Engineer: How does a small protein grip an exposed strand edge, with backbone groups to pair and oily side chains lying among charged ones? That is the problem on this nitrilase-related carbon-nitrogen hydrolase from an unclassified Pseudomonas, possibly one domain of it.

The target is: QQVVVADTPVGRLGLSVCYDLRFAELYTRLREAGAELISAPSAFTAVTGAAHWEVLVRARAIETQCYLLAAAQGGMHPGPRETYGHSLLVDPWGRILAEQASGEGVLFAQRDAEEQASIRQRMPVAGHRRFSVSTAPRPITLE

The starting 64-residue minibinder is: QEKKEIVVVIFRSGDDDDDEPEYFILFSKNDEDRDKIEEELKKRFKGDPDLFKKVLKQLDSYLQ

Co-folded model of the target and the binder:
């Protein structure tokens, strides 16, 4: 398991490699590593997606104060298995900037770095944690 | 000249049963990169001209 944050022309991008959107702590680690945007691909089933996908994506954006770039697989697959879709771009305030229900396509958004900084200044959530849970005896960086 | 930071997420349906959609993320610092964005979209949607035309309309509408 690895926390990766890369420099891009529009900000620091946290890569959600092998992360499940249901694990809030991993997204918090991306914010702590300096992410300003996070990629969060998923293939939620149609049932769990309808119940959880949008609220989870928005919650992760709100709690990390990052843009969430959430590509989501949708449709019927062998086995049989149906996935939910609804690719989303969400801003650090939790607003949905763009959505596509299913199929191949493209979503566009503009990052407003000044607005993001203002949100983080007005609500410095990363510095106000009251609890943490650790299962490791020492901190390590996984590569 | 005013700086516009544009994020483009390109996604495609995966061909296998893995839980990961195929996607790409493009970044542009300003709207002067419109031709660069178009070239990348053309490459990604080369096999589906109707979808490429739709996507290009979305881009032009977004940049308006």
């Amino acid at each position: 398991q690895q926390v990766v944050v890369a420099d891009t022309p529009v900000g620091r991008l946290g890569l959600s490699v092998c992360y499940d959107l249901r694990f809030a702590e991993l997204y918090t680690r991306l914010r702590e590593a300096g992410a300003e945007l996070i990629s969060a691909p998923s293939a939620f089933t149609a049932v769990t997606g309808a119940a959880h996908w949008e609220v989870l994506v928005r919650a992760r954006a709100i709690e990390t104060q990052c843009y969430l770039l959430a590509a989501a697989q949708g449709g019927m697959h062998p086995g049989p298995r149906e996935t939910y879709g609804h690719s989303l771009l969400v801003d650090p305030w939790g607003r949905i900037l763009a959505e596509q229900a299913s199929g191949e396509g493209v979503l566009f958004a503009q990052r407003d770095a000044e607005e993001q900084a203002s949100i983080r200044q007005r609500m410095p959530v990363a510095g106000h944690r009251r609890f943490s849970v650790s299962t490791a005896p020492r901190p390590i960086t996984l590569e | 000249q005013e700086k516009k930071e544009i994020v483009v997420v390109i996604f495609r349906s995966g061909d296998d049963d893995d839980d990961e959609p195929e996607y790409f993320i493009l970044f542009s610092k300003n709207d002067e990169d419109r031709d660069k964005i178009e070239e990348e979209l053309k490459k990604r949607f080369k096999g589906d001209p109707d979808l490429f035309k739709k996507v290009l309309k979305q881009l032009d509408s977004y940049l308006q």

Analyst: The binder's first strand pairs with the target's G105 to R111 stretch, with its second strand and helices alongside. Every structure and outcome here is computed, and none is measured.

Engineer: Each trial changes the binder, building on the best design so far, the reference. What does L26F/Y62F do?

Analyst: It is predicted to bind far better and becomes the reference. Position 62, in the second helix, loses hydrogen bonds to the backbone of target A109 and Q110, but its ring lies against both and F108. Position 26 makes no lasting target contact either way. This patch may prefer a plain ring, though neither change is isolated.

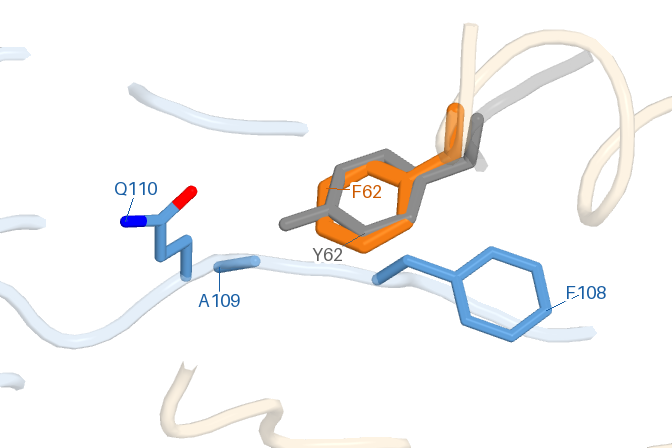
Y62F beside target F108, A109 and Q110, with the old side chain gray, the new one orange and the target's residues blue. In every panel, a dashed line is a polar contact in that particular model; the discussion ignores those that don't recur across predictions.

Engineer: What about L51A?

Analyst: Predicted affinity is lower, so the reference stands. Leucine, in the second helix, rests against target E104, and alanine loses that contact. Even a charged residue offers carbon atoms worth covering, it seems.

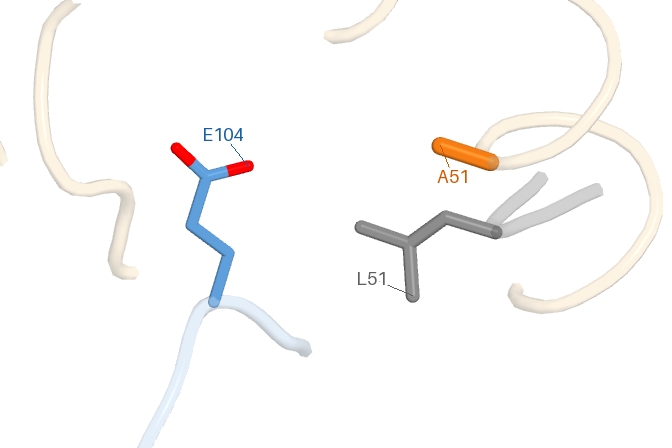
L51A with target E104.

Engineer: And E5G, in the first strand?

Analyst: The modelled interaction gets stronger, making this the reference. Glycine keeps the backbone hydrogen bond with target R111 but gives up a salt bridge to it and contact with V10. The contacts don't explain the gain.

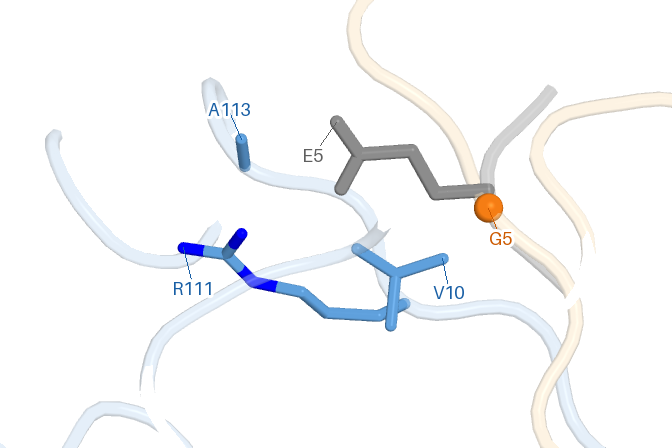
E5G with target V10, R111 and A113.

Engineer: How does I6R/F11H/F27W/L59Y fare?

Analyst: It scores far below the reference and is dropped. Binder F11 nestles among target S87, Q100 and G103 to L107; histidine trades that packing for a hydrogen bond to the G103 backbone. W27 loses target T8, L13 and L69, while R6 only grazes the target and Y59 still meets F108. Lost nonpolar packing is a plausible cause.

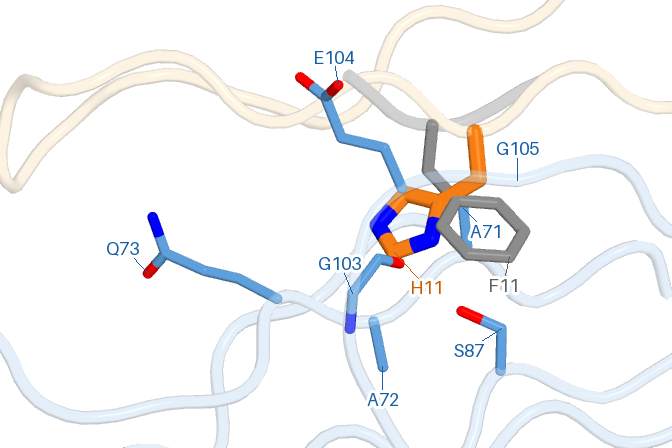
F11H with target S87 and G103 to G105.

Engineer: What happens with V8L/Y23F/L51M/Q58A?

Analyst: Predicted affinity is far lower, and none is kept. Binder positions 23 and 58 lose hydrogen bonds to the backbones of target S42 and V106, respectively. L8 and A58 gain packing with V106, and M51 still meets E104. The added packing may not repay the lost bonds, but blame cannot be assigned.

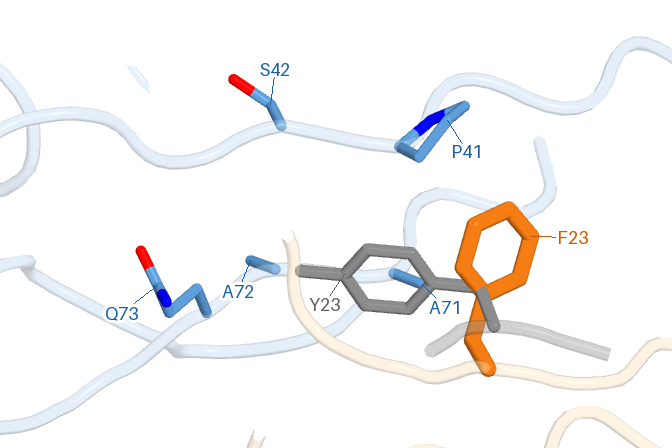
Y23F with target P41, S42 and A71 to Q73.

Engineer: What about F11A?

Analyst: It is expected to hurt, so phenylalanine stays. Alanine keeps the backbone pairing with target G105 but loses the ring's packing, including against S87, Q100 and L107. That suggests this pocket needs filling.

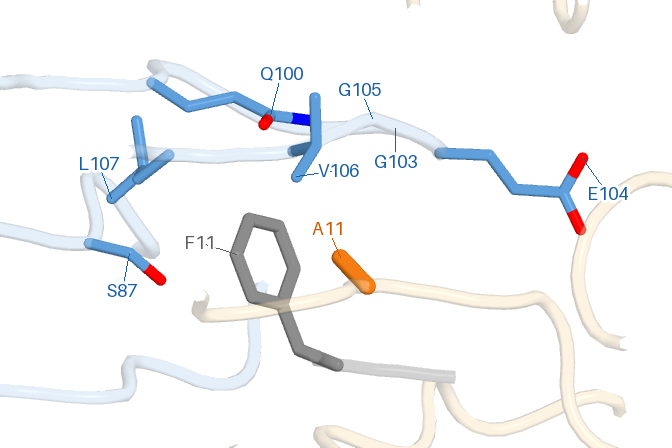
F11A with target S87, Q100 and G103 to L107.

Engineer: And K3S/V7I?

Analyst: It scores level with the reference, which stays. Binder I7 reaches target L37 and R111 as well as L69. S3 keeps its backbone bond with target A113 and touches E114, while binder K4 loses its salt bridge to D112. Gains and losses may cancel.

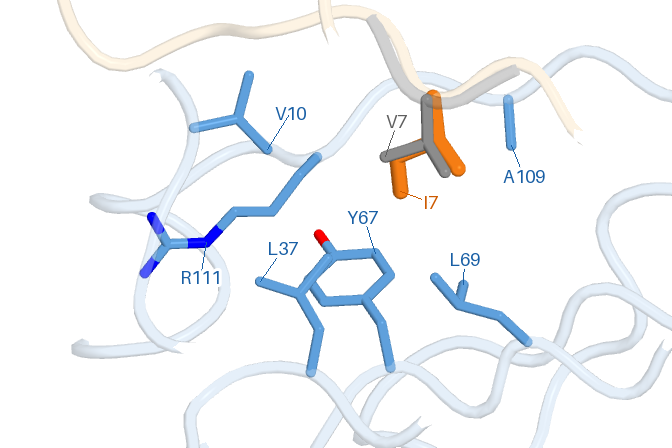
V7I with target L37, L69, A109 and R111.

Engineer: What does V7F/P21L/Y23W/L59V do?

Analyst: The modelled interaction gets much weaker, and the set is discarded. The binder shifts: position 7 leaves target L69 for V106 and F108 and loses its pairing with A109. W23 loses the bond to target S42, L21 meets G103, and V59 moves from F108 to V106. Perhaps a ring at 7 is too bulky for the original strand alignment.

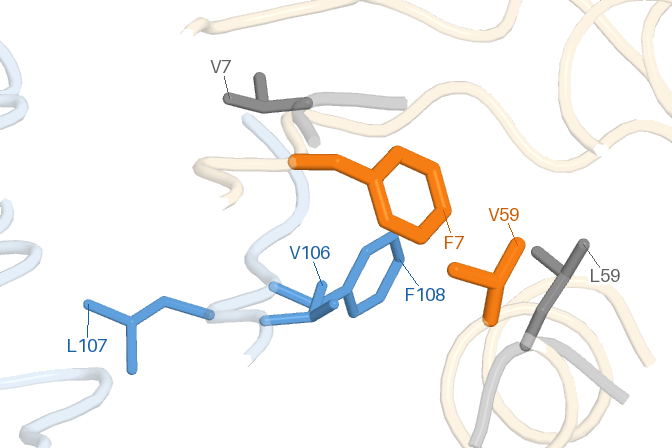
V7F and L59V with target V106 to F108, the old binder laid onto the new pose.

Engineer: How about K29F/Q58S?

Analyst: The pair is predicted to bind far worse and is left behind. Loop residue F29 touches target V10 as well as P9. S58, however, loses the hydrogen bond to V106 and only brushes F108. Serine may be too short, though the pair leaves that uncertain.

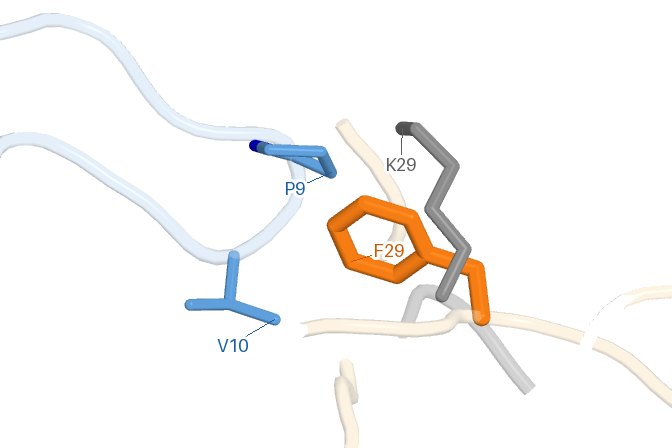
K29F with target P9 and V10.

Engineer: And K3G/R12Y/L59K/F62W?

Analyst: It scores far below the reference, which holds. The binder cannot be placed reliably, so its new contacts are unknown. The changes remove binder R12's salt bridge to target E104 and put charge and bulk at positions that covered F108. Either could be costly.

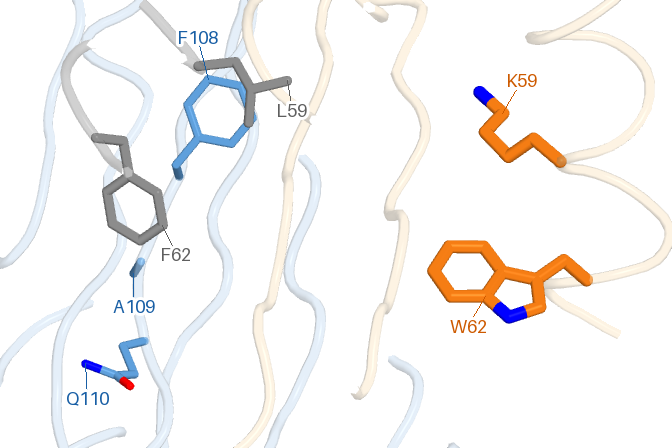
F62W and L59K with target F108 to Q110, the variant laid onto the earlier design's pose.

Engineer: What comes of Q1M/K3Y/G5R/L51V?

Analyst: Predicted affinity is much lower, so nothing carries forward. The binder moves, and positions 3 and 5 lose their backbone bonds with target A113 and R111. M1 has no lasting contact, while V51 still meets target E104. Arginine at 5 may clash in charge with R111, helping to unzip the strand's end.

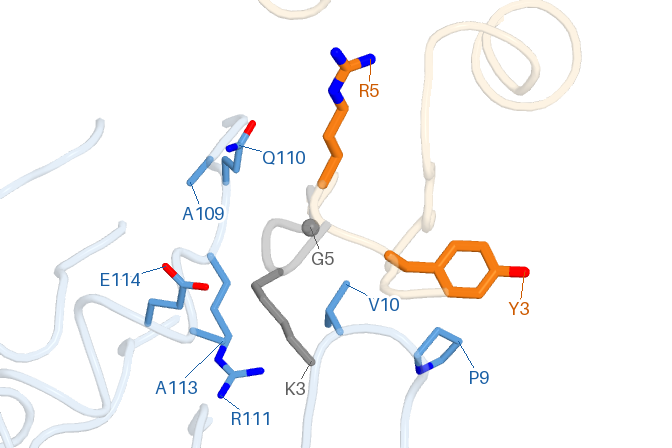
G5R and K3Y with target V10, R111, A113 and E114.

Engineer: What about V7I/F11L/S13R/E22Y?

Analyst: The modelled interaction gets stronger, and this becomes the reference. Binder R13 keeps serine's bonds to target Q73 and E104 and adds hydrogen bonds to H77 and the M76 backbone. L11 covers less than phenylalanine but retains Q100, E104 and L107. I7 adds target L37, and Y22 skims Q73. Arginine's reach plausibly helps, but the credit belongs to the set.

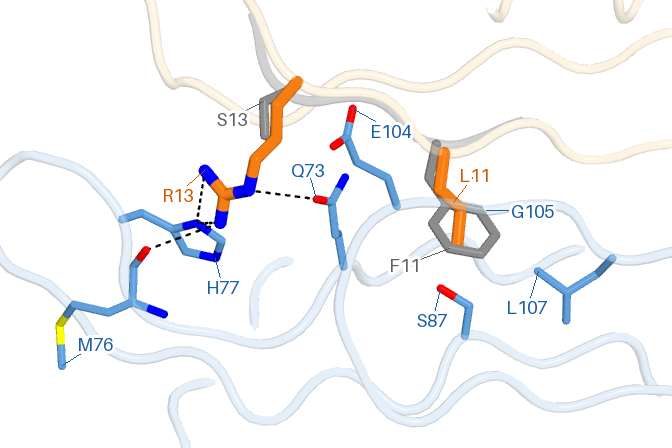
F11L and S13R with target Q73, M76, H77, E104 and L107.

Engineer: How does G5D/L11Q/E20V/F62L fare?

Analyst: It is predicted to bind far worse and is set aside. Binder Q11 swaps its packing for a hydrogen bond to target S87, and V20 loses P78 and a salt bridge to R81. L62 keeps the same neighbors. D5 forms a salt bridge with target R111, as the less favored E5 did. The new polar contacts apparently fail to cover the losses.

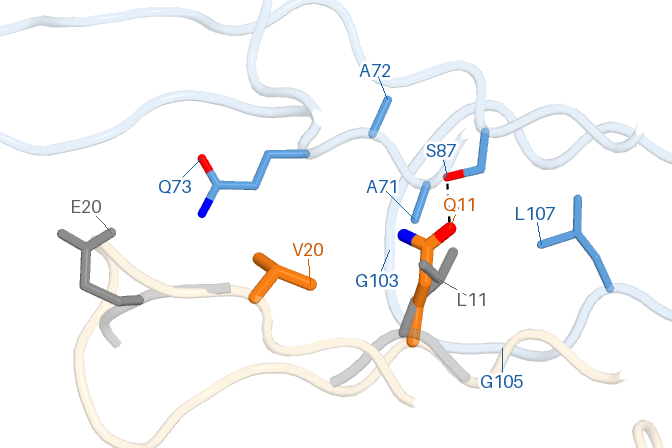
L11Q and E20V with target Q73, S87, G105 and L107.

Engineer: And V9Q/K29F?

Analyst: The pair scores below the reference and is not adopted. Binder Q9 keeps its pairing with target L107 but trades L89 for A71. F29 loses target P9, and binder R13 loses its bonds to Q73 and M76. Either change could be responsible.

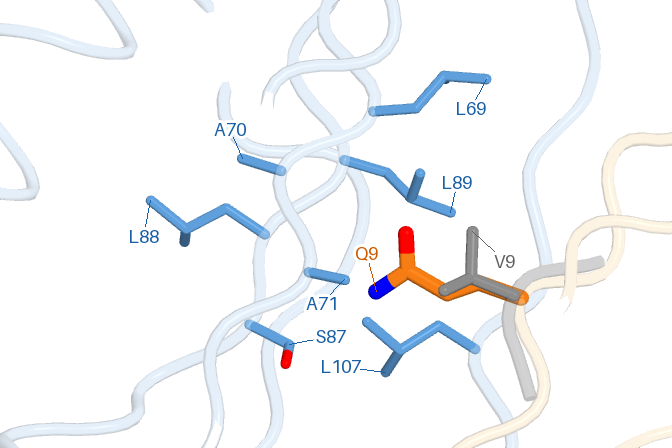
V9Q with target A71, L89 and L107.

Engineer: What does V9Q do alone?

Analyst: Predicted affinity is lower, so valine stays. Glutamine touches target A71 and L89 and keeps the backbone bond, but no longer packs against L107. Binder L11 loses its packing too. An amide probably suits these leucines poorly, and the previous loss need not involve K29F.

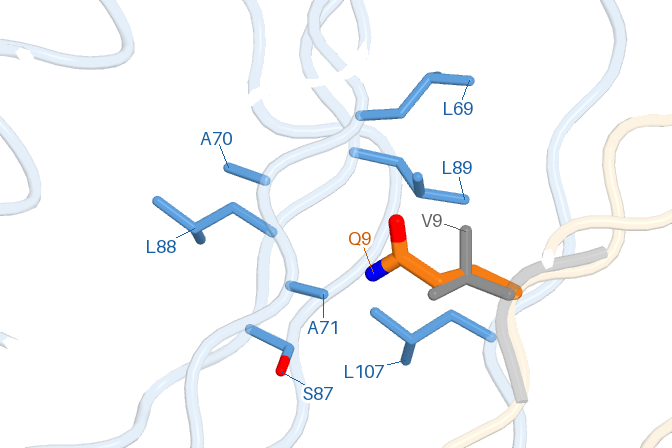
V9Q with target A71, L89 and L107.

Engineer: And V9A?

Analyst: It is expected to hurt, leaving the reference in place. Alanine keeps the backbone pairing but loses valine's packing with target L89 and L107, and binder R12 and R13 lose bonds to Q73. Being nonpolar seems insufficient without enough bulk.

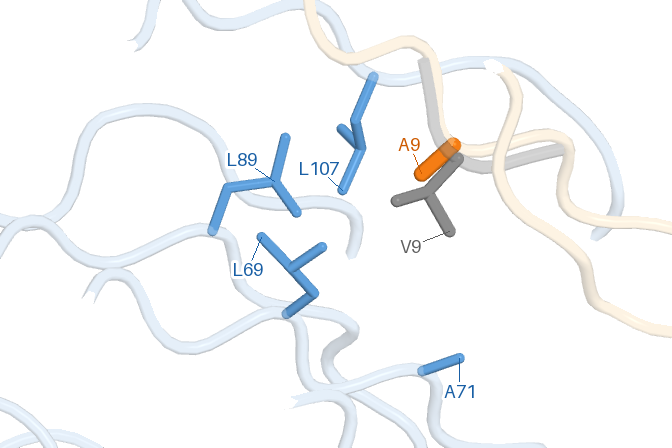
V9A with target L69, A71, L89 and L107.

Engineer: Which design is best overall?

Analyst: The one carrying E5G/V7I/F11L/S13R/E22Y/L26F/Y62F. It is predicted to bind far better than the start, with a confidently modelled interface.

Its sequence is: QEKKGIIVVILRRGDDDDDEPYYFIFFSKNDEDRDKIEEELKKRFKGDPDLFKKVLKQLDSFLQ

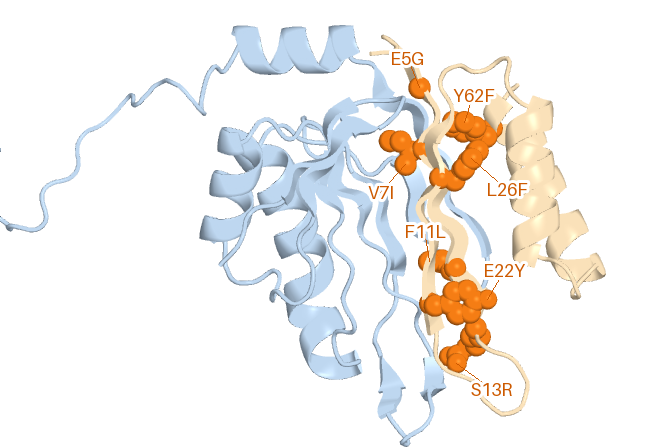
The whole final complex, with the target pale blue, the binder pale orange and the side chains that differ from the start as orange spheres.

Engineer: So what does this target want from a binder?

Analyst: The predictions favor a continuous strand pairing, from binder positions 3, 5, 7, 9 and 11 to target A113, R111, A109, L107 and G105. Along it they favor glycine over glutamate at 5, valine or isoleucine at 7, valine at 9, and leucine or phenylalanine at 11. Binder L51 covers target E104, F27 lies over the P9 region, and L59 and F62 cover F108. Around the rim, the best design has R12, R13, E20 and Q58 reaching polar partners, though their separate contributions are unresolved.

The predictions argue against alanine at binder positions 9, 11 or 51 and glutamine at 9. Less certainly, since these come in groups, they disfavor polar residues at 11, a ring at 7, and shortening Q58. Above all, they favor keeping the nonpolar pockets filled over trading that packing for another polar contact.